The starting design is a 79-residue minibinder that lays a single strand along a strand of its target and rests two helices on the neighbouring surface. The target is a Prochlorococcus protein of the 4-hydroxybenzoyl-CoA thioesterase family. All structures here are predicted, and every shift in binding is a model's estimate, not a measurement.

Target sequence: MKKIWKINKVVLPQHSDHAGVMWHGTYFNWLEEGRIDALSKAGINYVDLTNYGFEMPLIETSVKYIKPLLLGEKITIETQFNISKSPKIKIYSKFVNESKNVLTKAEVTLTLINKNNFSIIRNRPDFISNAFLELNG

Starting design: HRLNFGAEARFRFFRRPMTEEEMRLYLKAYHTSPFLDLQGEALRALSAASSPEERERIEAEYDARFREFLREFGRRLRQ

The two are predicted to dock like this:
């Protein structure tokens, strides 16, 4: 059974443009907050990751916009990780409202790299591999 | 406000490996509002694409636009 990591948000006026349409940056930022929160709960503070010389750039985004997010809605962001020996890290997210309707589905792909020379990390240090096992569930 | 609800869009930020300079700039730029607006524009265009050929053309167009964005972003950082 895959672990589902959760954070909660409320749709506020700053999250939309002048026409009342959700700004793309809101989707992007909430996806990132969801995975950073999960990383922290799994034992990796993102600041520590960068201080130890690592980065996790996003290289691919896939989004399915099912229904609009409405002002005042309480949104649960559900995040699941698919991490293997592959250097690509696949992350699946859903934005779900209080009525349990799925409003957005997203898939992002990250890689783990050396922050200084940008080489792909293929042999993960123990603190990272242990956290990655916890993220998978 | 022109999201195609029900449609899926997939976007790969770079169709070829990033140079060291491009990666450094990307890591600094991708949280900025203008970068996110360009990303949103790309995803909306891809969600409206009707064929694999159109999708390929759109991907090539935005790959070039993201690289130019990063070049301009880097120029401003050095000033």
């Amino acid at each position: 059974m895959k672990k589902i990591w959760k954070i909660n948000k409320v749709v506020l006026p700053q999250h939309s443009d002048h026409a009342g349409v959700m700004w793309h940056g809101t989707y992007f930022n909430w996806l990132e907050e969801g995975r950073i929160d999960a990383l922290s709960k799994a034992g990796i503070n993102y600041v520590d990751l960068t201080n130890y010389g690592f980065e996790m750039p996003l290289i691919e985004t896939s989004v399915k916009y099912i229904k609009p997010l409405l002002l005042g809605e309480k949104i649960t962001i559900e995040t699941q990780f698919n991490i293997s020996k592959s250097p690509k890290i696949k992350i699946y997210s859903k934005f779900v409202n209080e009525s349990k309707n799925v409003l957005t589905k997203a898939e992002v792909t990250l890689t783990l790299i050396n922050k200084n020379n940008f080489s792909i990390i293929r042999n993960r240090p123990d603190f990272i591999s242990n956290a990655f096992l916890e993220l998978n569930g | 406000h022109r999201l195609n609800f029900g449609a899926e869009a997939r976007f790969r930020f770079f169709r070829r490996p990033m140079t060291e300079e491009e990666m450094r700039l990307y890591l600094k730029a991708y949280h900025t509002s203008p970068f996110l607006d360009l990303q949103g524009e790309a995803l909306r265009a891809l969600s409206a694409a009707s064929s694999p050929e159109e999708r390929e053309r759109i991907e090539a167009e935005y790959d070039a636009r993201f690289r130019e964005f990063l070049r301009e972003f880097g120029r401003r950082l050095r000033q």

Binder residues 6 to 13 form backbone hydrogen bonds with target Tyr65, Val63, Thr61 and Ile59, while binder Phe5 covers target residues 65 to 68. The first helix lies over target Pro57 and Phe118, the second over target Trp23 and Phe28. Each round changes the baseline, meaning the best binder so far.

Round 1, p.Phe5Tyr/p.Glu8Met/p.Asp37Met/p.Gly40Leu, gives a far poorer predicted binder. Originally, binder Glu8 and Asp37 hydrogen-bond to target Ser62 and Trp23, bonds that methionine is ill-suited to replace, and binder Gly40 grazes target His24. The variant cannot be placed reliably, so no single change can be blamed. The baseline stays.

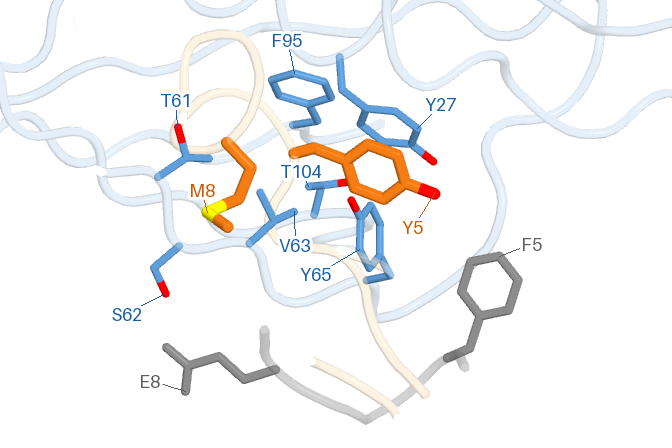
Changes p.Glu8Met/p.Phe5Tyr overlaid on the earlier pose near target Ser62 and Tyr65, with old side chains gray, new ones orange and target residues blue. Throughout, dashed lines are the polar contacts of just the one model drawn; some don't hold up in repeat predictions, and the text doesn't count them.

Round 2 makes p.Leu36His in the second helix, and predicted affinity increases greatly. Leucine lies against target Trp23, Gly25 and Phe28; histidine keeps Phe28, reaches Asn29 and hydrogen-bonds to Glu32. This partly polar site seems to suit a polar side chain of modest size. Elsewhere, binder Leu27 gains target Ile113 and Lys115, although hydrogen bonds to target Trp23 and His24 disappear. This becomes the baseline.

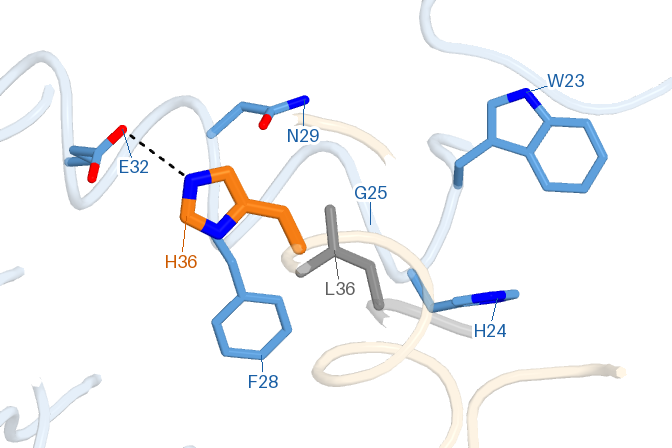
Change p.Leu36His beside target Trp23, Phe28, Asn29 and Glu32.

With p.Leu3Ile/p.Met23Phe/p.Tyr30Gln, the round 3 design is more likely to bind, by the model. Binder Ile3 keeps leucine's contacts with target His24, Tyr27 and Tyr65. Binder Phe23 extends methionine's contact with target Phe118 to Pro57 and Ile113. At binder position 30, tyrosine hydrogen-bonds to target Glu55 and the Met56 backbone, whereas glutamine bonds to the backbones of both Met56 and Leu58. An amide can donate and accept hydrogen bonds, which suits exposed backbone, but this round cannot separate the changes. All three are carried forward.

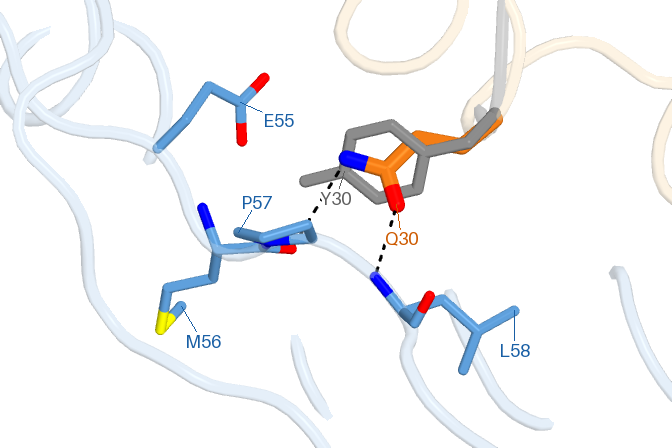
Change p.Tyr30Gln beside target Glu55, Met56, Pro57 and Leu58.

In round 4, p.His36Tyr sharply decreases predicted affinity. Tyrosine meets the same target residues as histidine and retains the bond to Glu32, so its own contacts do not explain the drop. The larger ring may nudge the helices, since binder Leu27, His31 and Glu41 each lose some contact. His36 is retained.

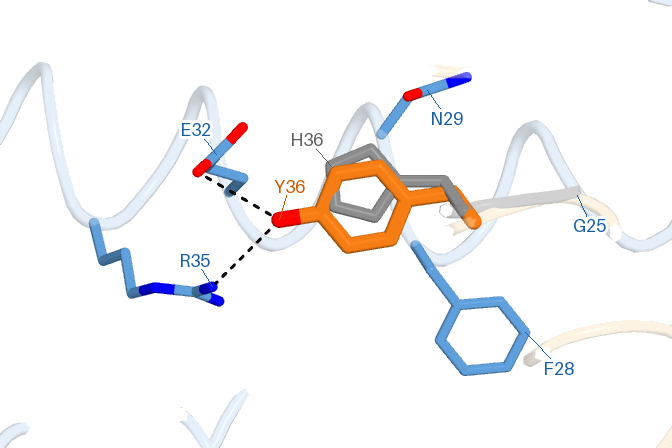
Change p.His36Tyr near target Phe28, Asn29, Glu32 and Arg35.

Round 5, p.Gln39Leu, leaves predicted affinity about the same. This second-helix position still touches target Phe28 but gives up its hydrogen bond to target Thr61, suggesting that the bond is dispensable or compensated. The change is not kept.

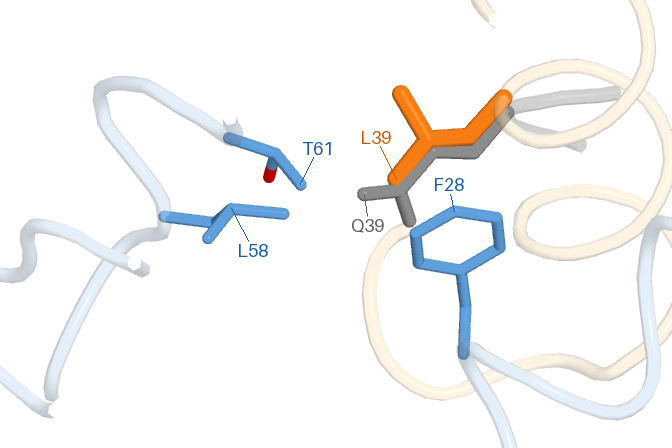
Change p.Gln39Leu with target Phe28, Leu58 and Thr61.

Round 6 introduces p.Gln30Thr and yields a poorer predicted binder. Glutamine's bonds to the target backbone at Met56 and Leu58 vanish, and threonine only brushes target Glu32. Threonine is polar too, but probably too short to span the gap. The binder keeps Gln30.

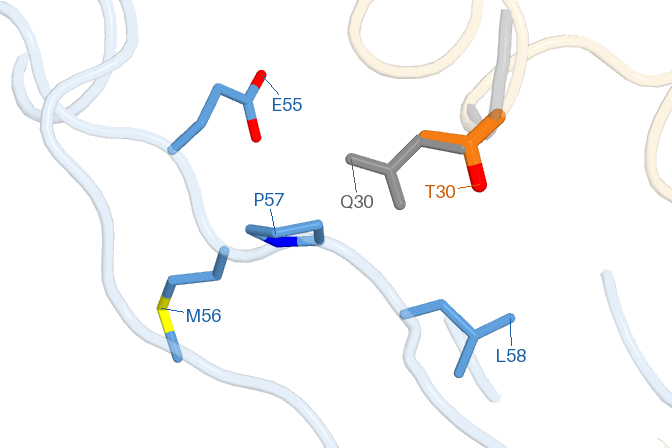
Change p.Gln30Thr facing target Met56, Pro57 and Leu58.

After p.Gln30Lys/p.His31Ser/p.Gly40Leu in round 7, the design is far less likely to bind, by the model. The changes remove both the Gln30 amide and the binder histidine that hydrogen-bonds to target Glu32, Tyr46 and Glu55, while adding bulk near target Gly25. Any of these could matter, but the variant has no dependable pose to inspect. The baseline stands.

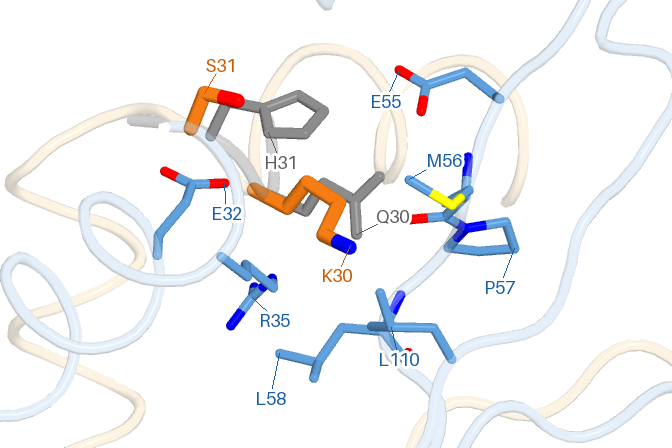
Changes p.Gln30Lys/p.His31Ser overlaid on the earlier pose near target Glu32, Glu55, Met56 and Leu58.

Predicted affinity hardly moves in round 8, with p.Ser50Arg. Neither side chain at this binder loop position makes lasting contact with the target, which fits the neutral result. Serine stays.

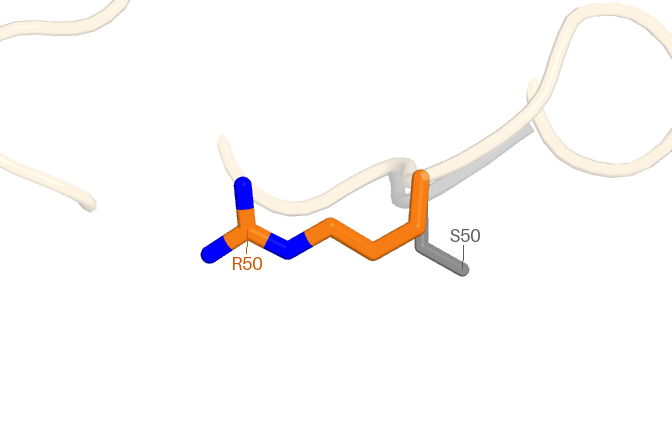
Change p.Ser50Arg, with no target residue close enough to draw.

Round 9, p.His36Ser, gives a comparable predicted binder. Serine loses target Glu32 but still touches Phe28 and hydrogen-bonds to Asn29. Consider the series at this position: histidine and serine fare well, leucine and tyrosine badly. The likely requirement is polarity without excess bulk, rather than a bond to Glu32 itself. The baseline keeps histidine.

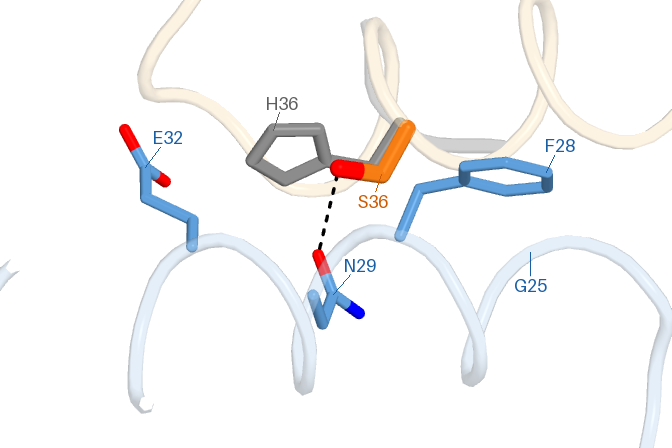
Change p.His36Ser beside target Gly25, Phe28, Asn29 and Glu32.

Round 10 combines p.Phe5Arg/p.Glu8Gln/p.Leu27Gln/p.His31Tyr, and predicted affinity decreases steeply. In the baseline, binder Phe5 lies against target Tyr65 and Pro68, and binder Leu27 against target Pro57, Ile113 and Phe118. Polar replacements plausibly suit these greasy patches poorly, and tyrosine may upset the bonds of binder His31. Without a trustworthy pose this remains conjecture, and the variant is dropped.

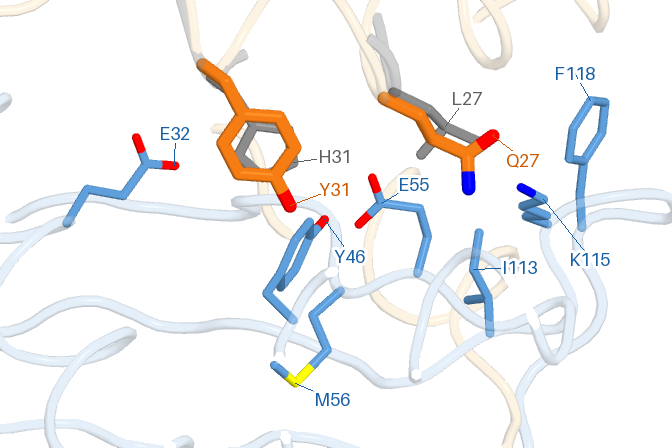
Changes p.His31Tyr/p.Leu27Gln overlaid on the earlier pose near target Glu32, Tyr46, Glu55 and Ile113.

With p.Arg44Asn, the round 11 design is about as likely to bind, by the model. Arginine, in the second helix, only skims target His24 and Tyr65. Asparagine settles against His24 as binder Glu41 loses that contact, perhaps an even trade. The baseline is unchanged.

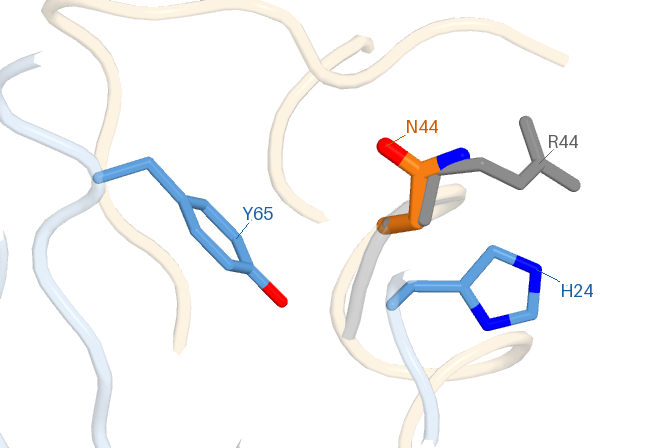
Change p.Arg44Asn near target His24 and Tyr65.

Round 12 restores a starting residue, p.Phe23Met, with little effect on predicted affinity. Methionine keeps target Phe118 but loses Pro57 and Ile113, while binder Tyr26 picks up Pro57. The ring therefore seems unnecessary for the gain in round 3, although Phe23 remains in the baseline.

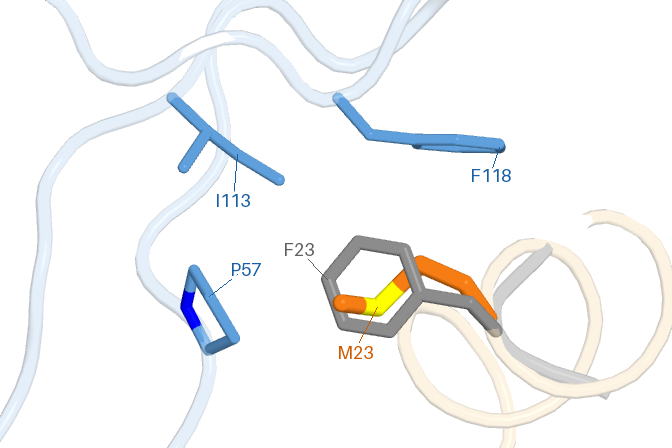
Change p.Phe23Met with target Pro57, Ile113 and Phe118.

In round 13, p.Glu20Ala/p.Gln39Leu/p.Leu43Met/p.Ser51Thr produces a better predicted binder. Binder Met43 keeps leucine's contacts with target Phe28 and Val63 and adds Thr61 and Ser62. Binder Leu39 rests on target Phe28 and Thr61 without glutamine's hydrogen bond. Binder Ala20 largely lets go of target Phe118, and position 51 still has no steady contact. Closer nonpolar packing beneath the second helix is a plausible cause, but p.Gln39Leu is neutral alone and the other changes are not isolated. All four enter the baseline.

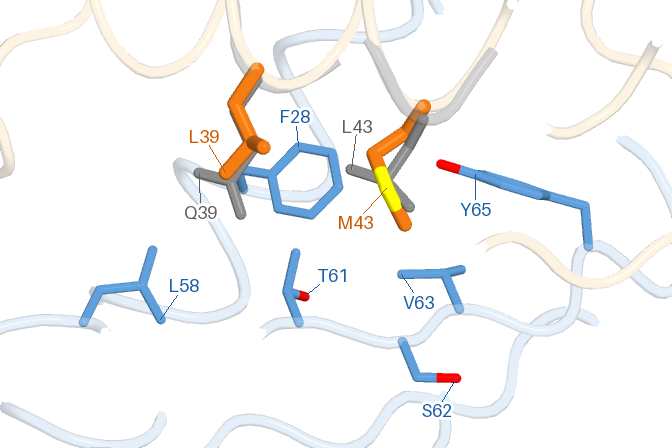
Changes p.Leu43Met/p.Gln39Leu beside target Phe28, Thr61, Ser62 and Val63.

Round 14, p.Arg10Pro/p.Phe11Trp/p.Phe14Val/p.Arg24Lys, brings a large decrease in predicted affinity. The pose shifts, and the binder loses Arg10's salt bridge to target Glu60, Phe11's backbone bond to target Thr61 and Phe14's contact with target Ile59. Binder Lys24 still meets target Phe118. Proline lacks an amide hydrogen and fits poorly in a paired strand, making it a likely, though unproven, cause. Nothing is carried forward.

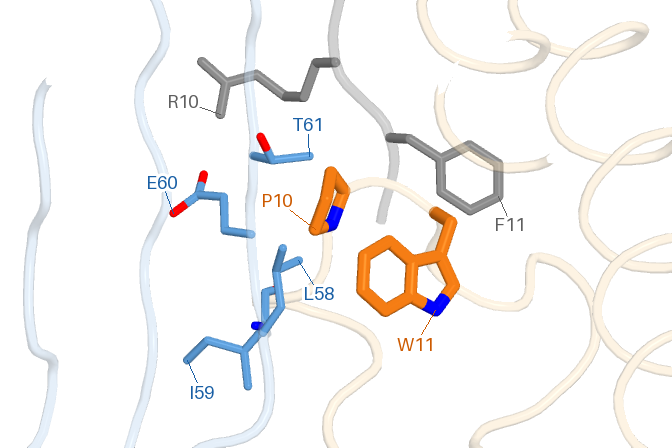
Changes p.Arg10Pro/p.Phe11Trp near target Ile59, Glu60 and Thr61, with the old binder overlaid on the new pose.

The round 15 changes, p.Phe5Trp/p.Gln30Phe/p.Glu41Ser/p.Met43Trp, make binding much less likely, by the model. The binder moves and loses its backbone pairing with target Tyr65. Its Trp5 and Ser41 find no stable partners, Phe30 lacks glutamine's bonds, and Trp43 lands on target Lys74 and Glu98. The bigger rings may not fit the original site, though their separate effects are unknown. The baseline holds.

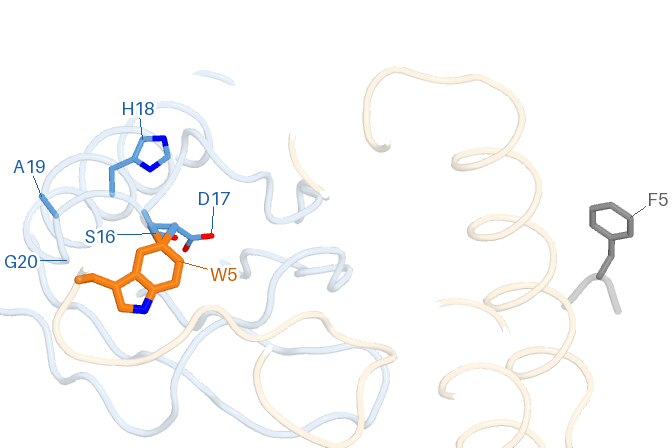
Change p.Phe5Trp near target Ser16 to Gly20, with the old binder overlaid on the new pose.

Round 16 applies p.Glu8Arg/p.Phe11Tyr/p.Phe13Val/p.Phe14Leu, and predicted affinity is essentially unchanged. Despite its reversed charge, binder Arg8 keeps the contacts with target Ser62 and Lys64. Binder Tyr11 and Val13 preserve the backbone bonds to target Thr61 and Ile59, and binder Leu14 also bonds to the Ile59 backbone. Pairing through the main chain probably explains this tolerance. The changes are not adopted.

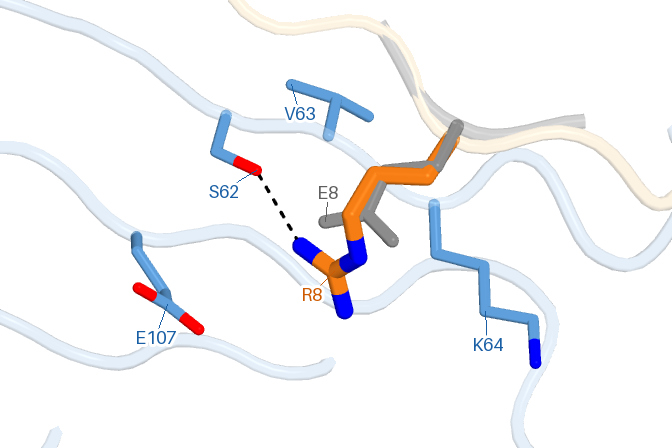
Change p.Glu8Arg beside target Ser62, Lys64 and Glu107.

In round 17, p.Phe5Ser/p.Gly6Leu/p.Asp37Met results in a much poorer predicted binder. Binder positions 5 and 6 leave target Tyr65 for Ser119 and Phe118 as the pose rearranges. Binder Met37 lies on target Trp23 and Gly25, whereas aspartate makes only glancing contacts. Losing the ring or crowding the start of the strand could each dislodge the binder. The variant is set aside.

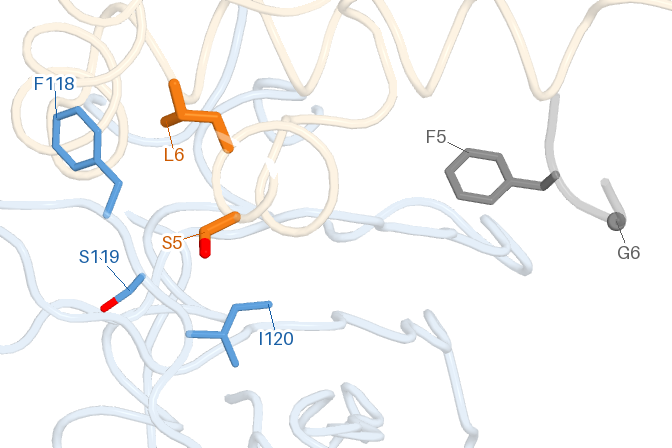
Changes p.Phe5Ser/p.Gly6Leu near target Phe118, Ser119 and Ile120, with the old binder overlaid on the new pose.

The best design overall comes from round 13 and includes the changes of rounds 2 and 3. It is a far better predicted binder than the start, with a confidently modelled interface.

Final design: HRINFGAEARFRFFRRPMTAEEFRLYLKAQHTSPFHDLLGEAMRALSAASTPEERERIEAEYDARFREFLREFGRRLRQ

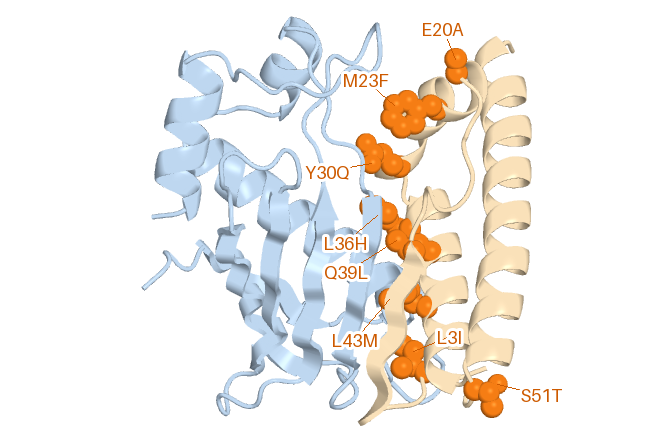
The final complex, with the target pale blue, the binder pale orange and side chains that differ from the start as orange spheres.

Against this target, the predictions favor a binder strand that pairs with target residues 59 to 65. Binder positions 8, 11, 13 and 14 tolerate some substitution when that pairing survives. Keeping binder Phe5 over target Tyr65 to Pro68, and binder Arg10 opposite target Glu60, looks prudent, although both are altered only in combinations.

In the first helix, the favored design places nonpolar residues 23 and 27 against target Phe118, Gln30 within reach of the target's Met56 and Leu58 backbone, and His31 among target Glu32, Tyr46 and Glu55. In the second, the clearest preference is for a small or medium polar residue at 36, beside target Asn29, with binder Leu39 and Met43 covering target Phe28 and the adjoining strand.

The predictions argue directly against leucine or tyrosine at binder position 36 and threonine at 30. With less certainty, because the evidence comes from combined changes, they also discourage proline in the strand, bulk in place of binder Gly6 or Gly40, methionine at 37, polar residues at 5 or 27, and tryptophan at 5 or 43.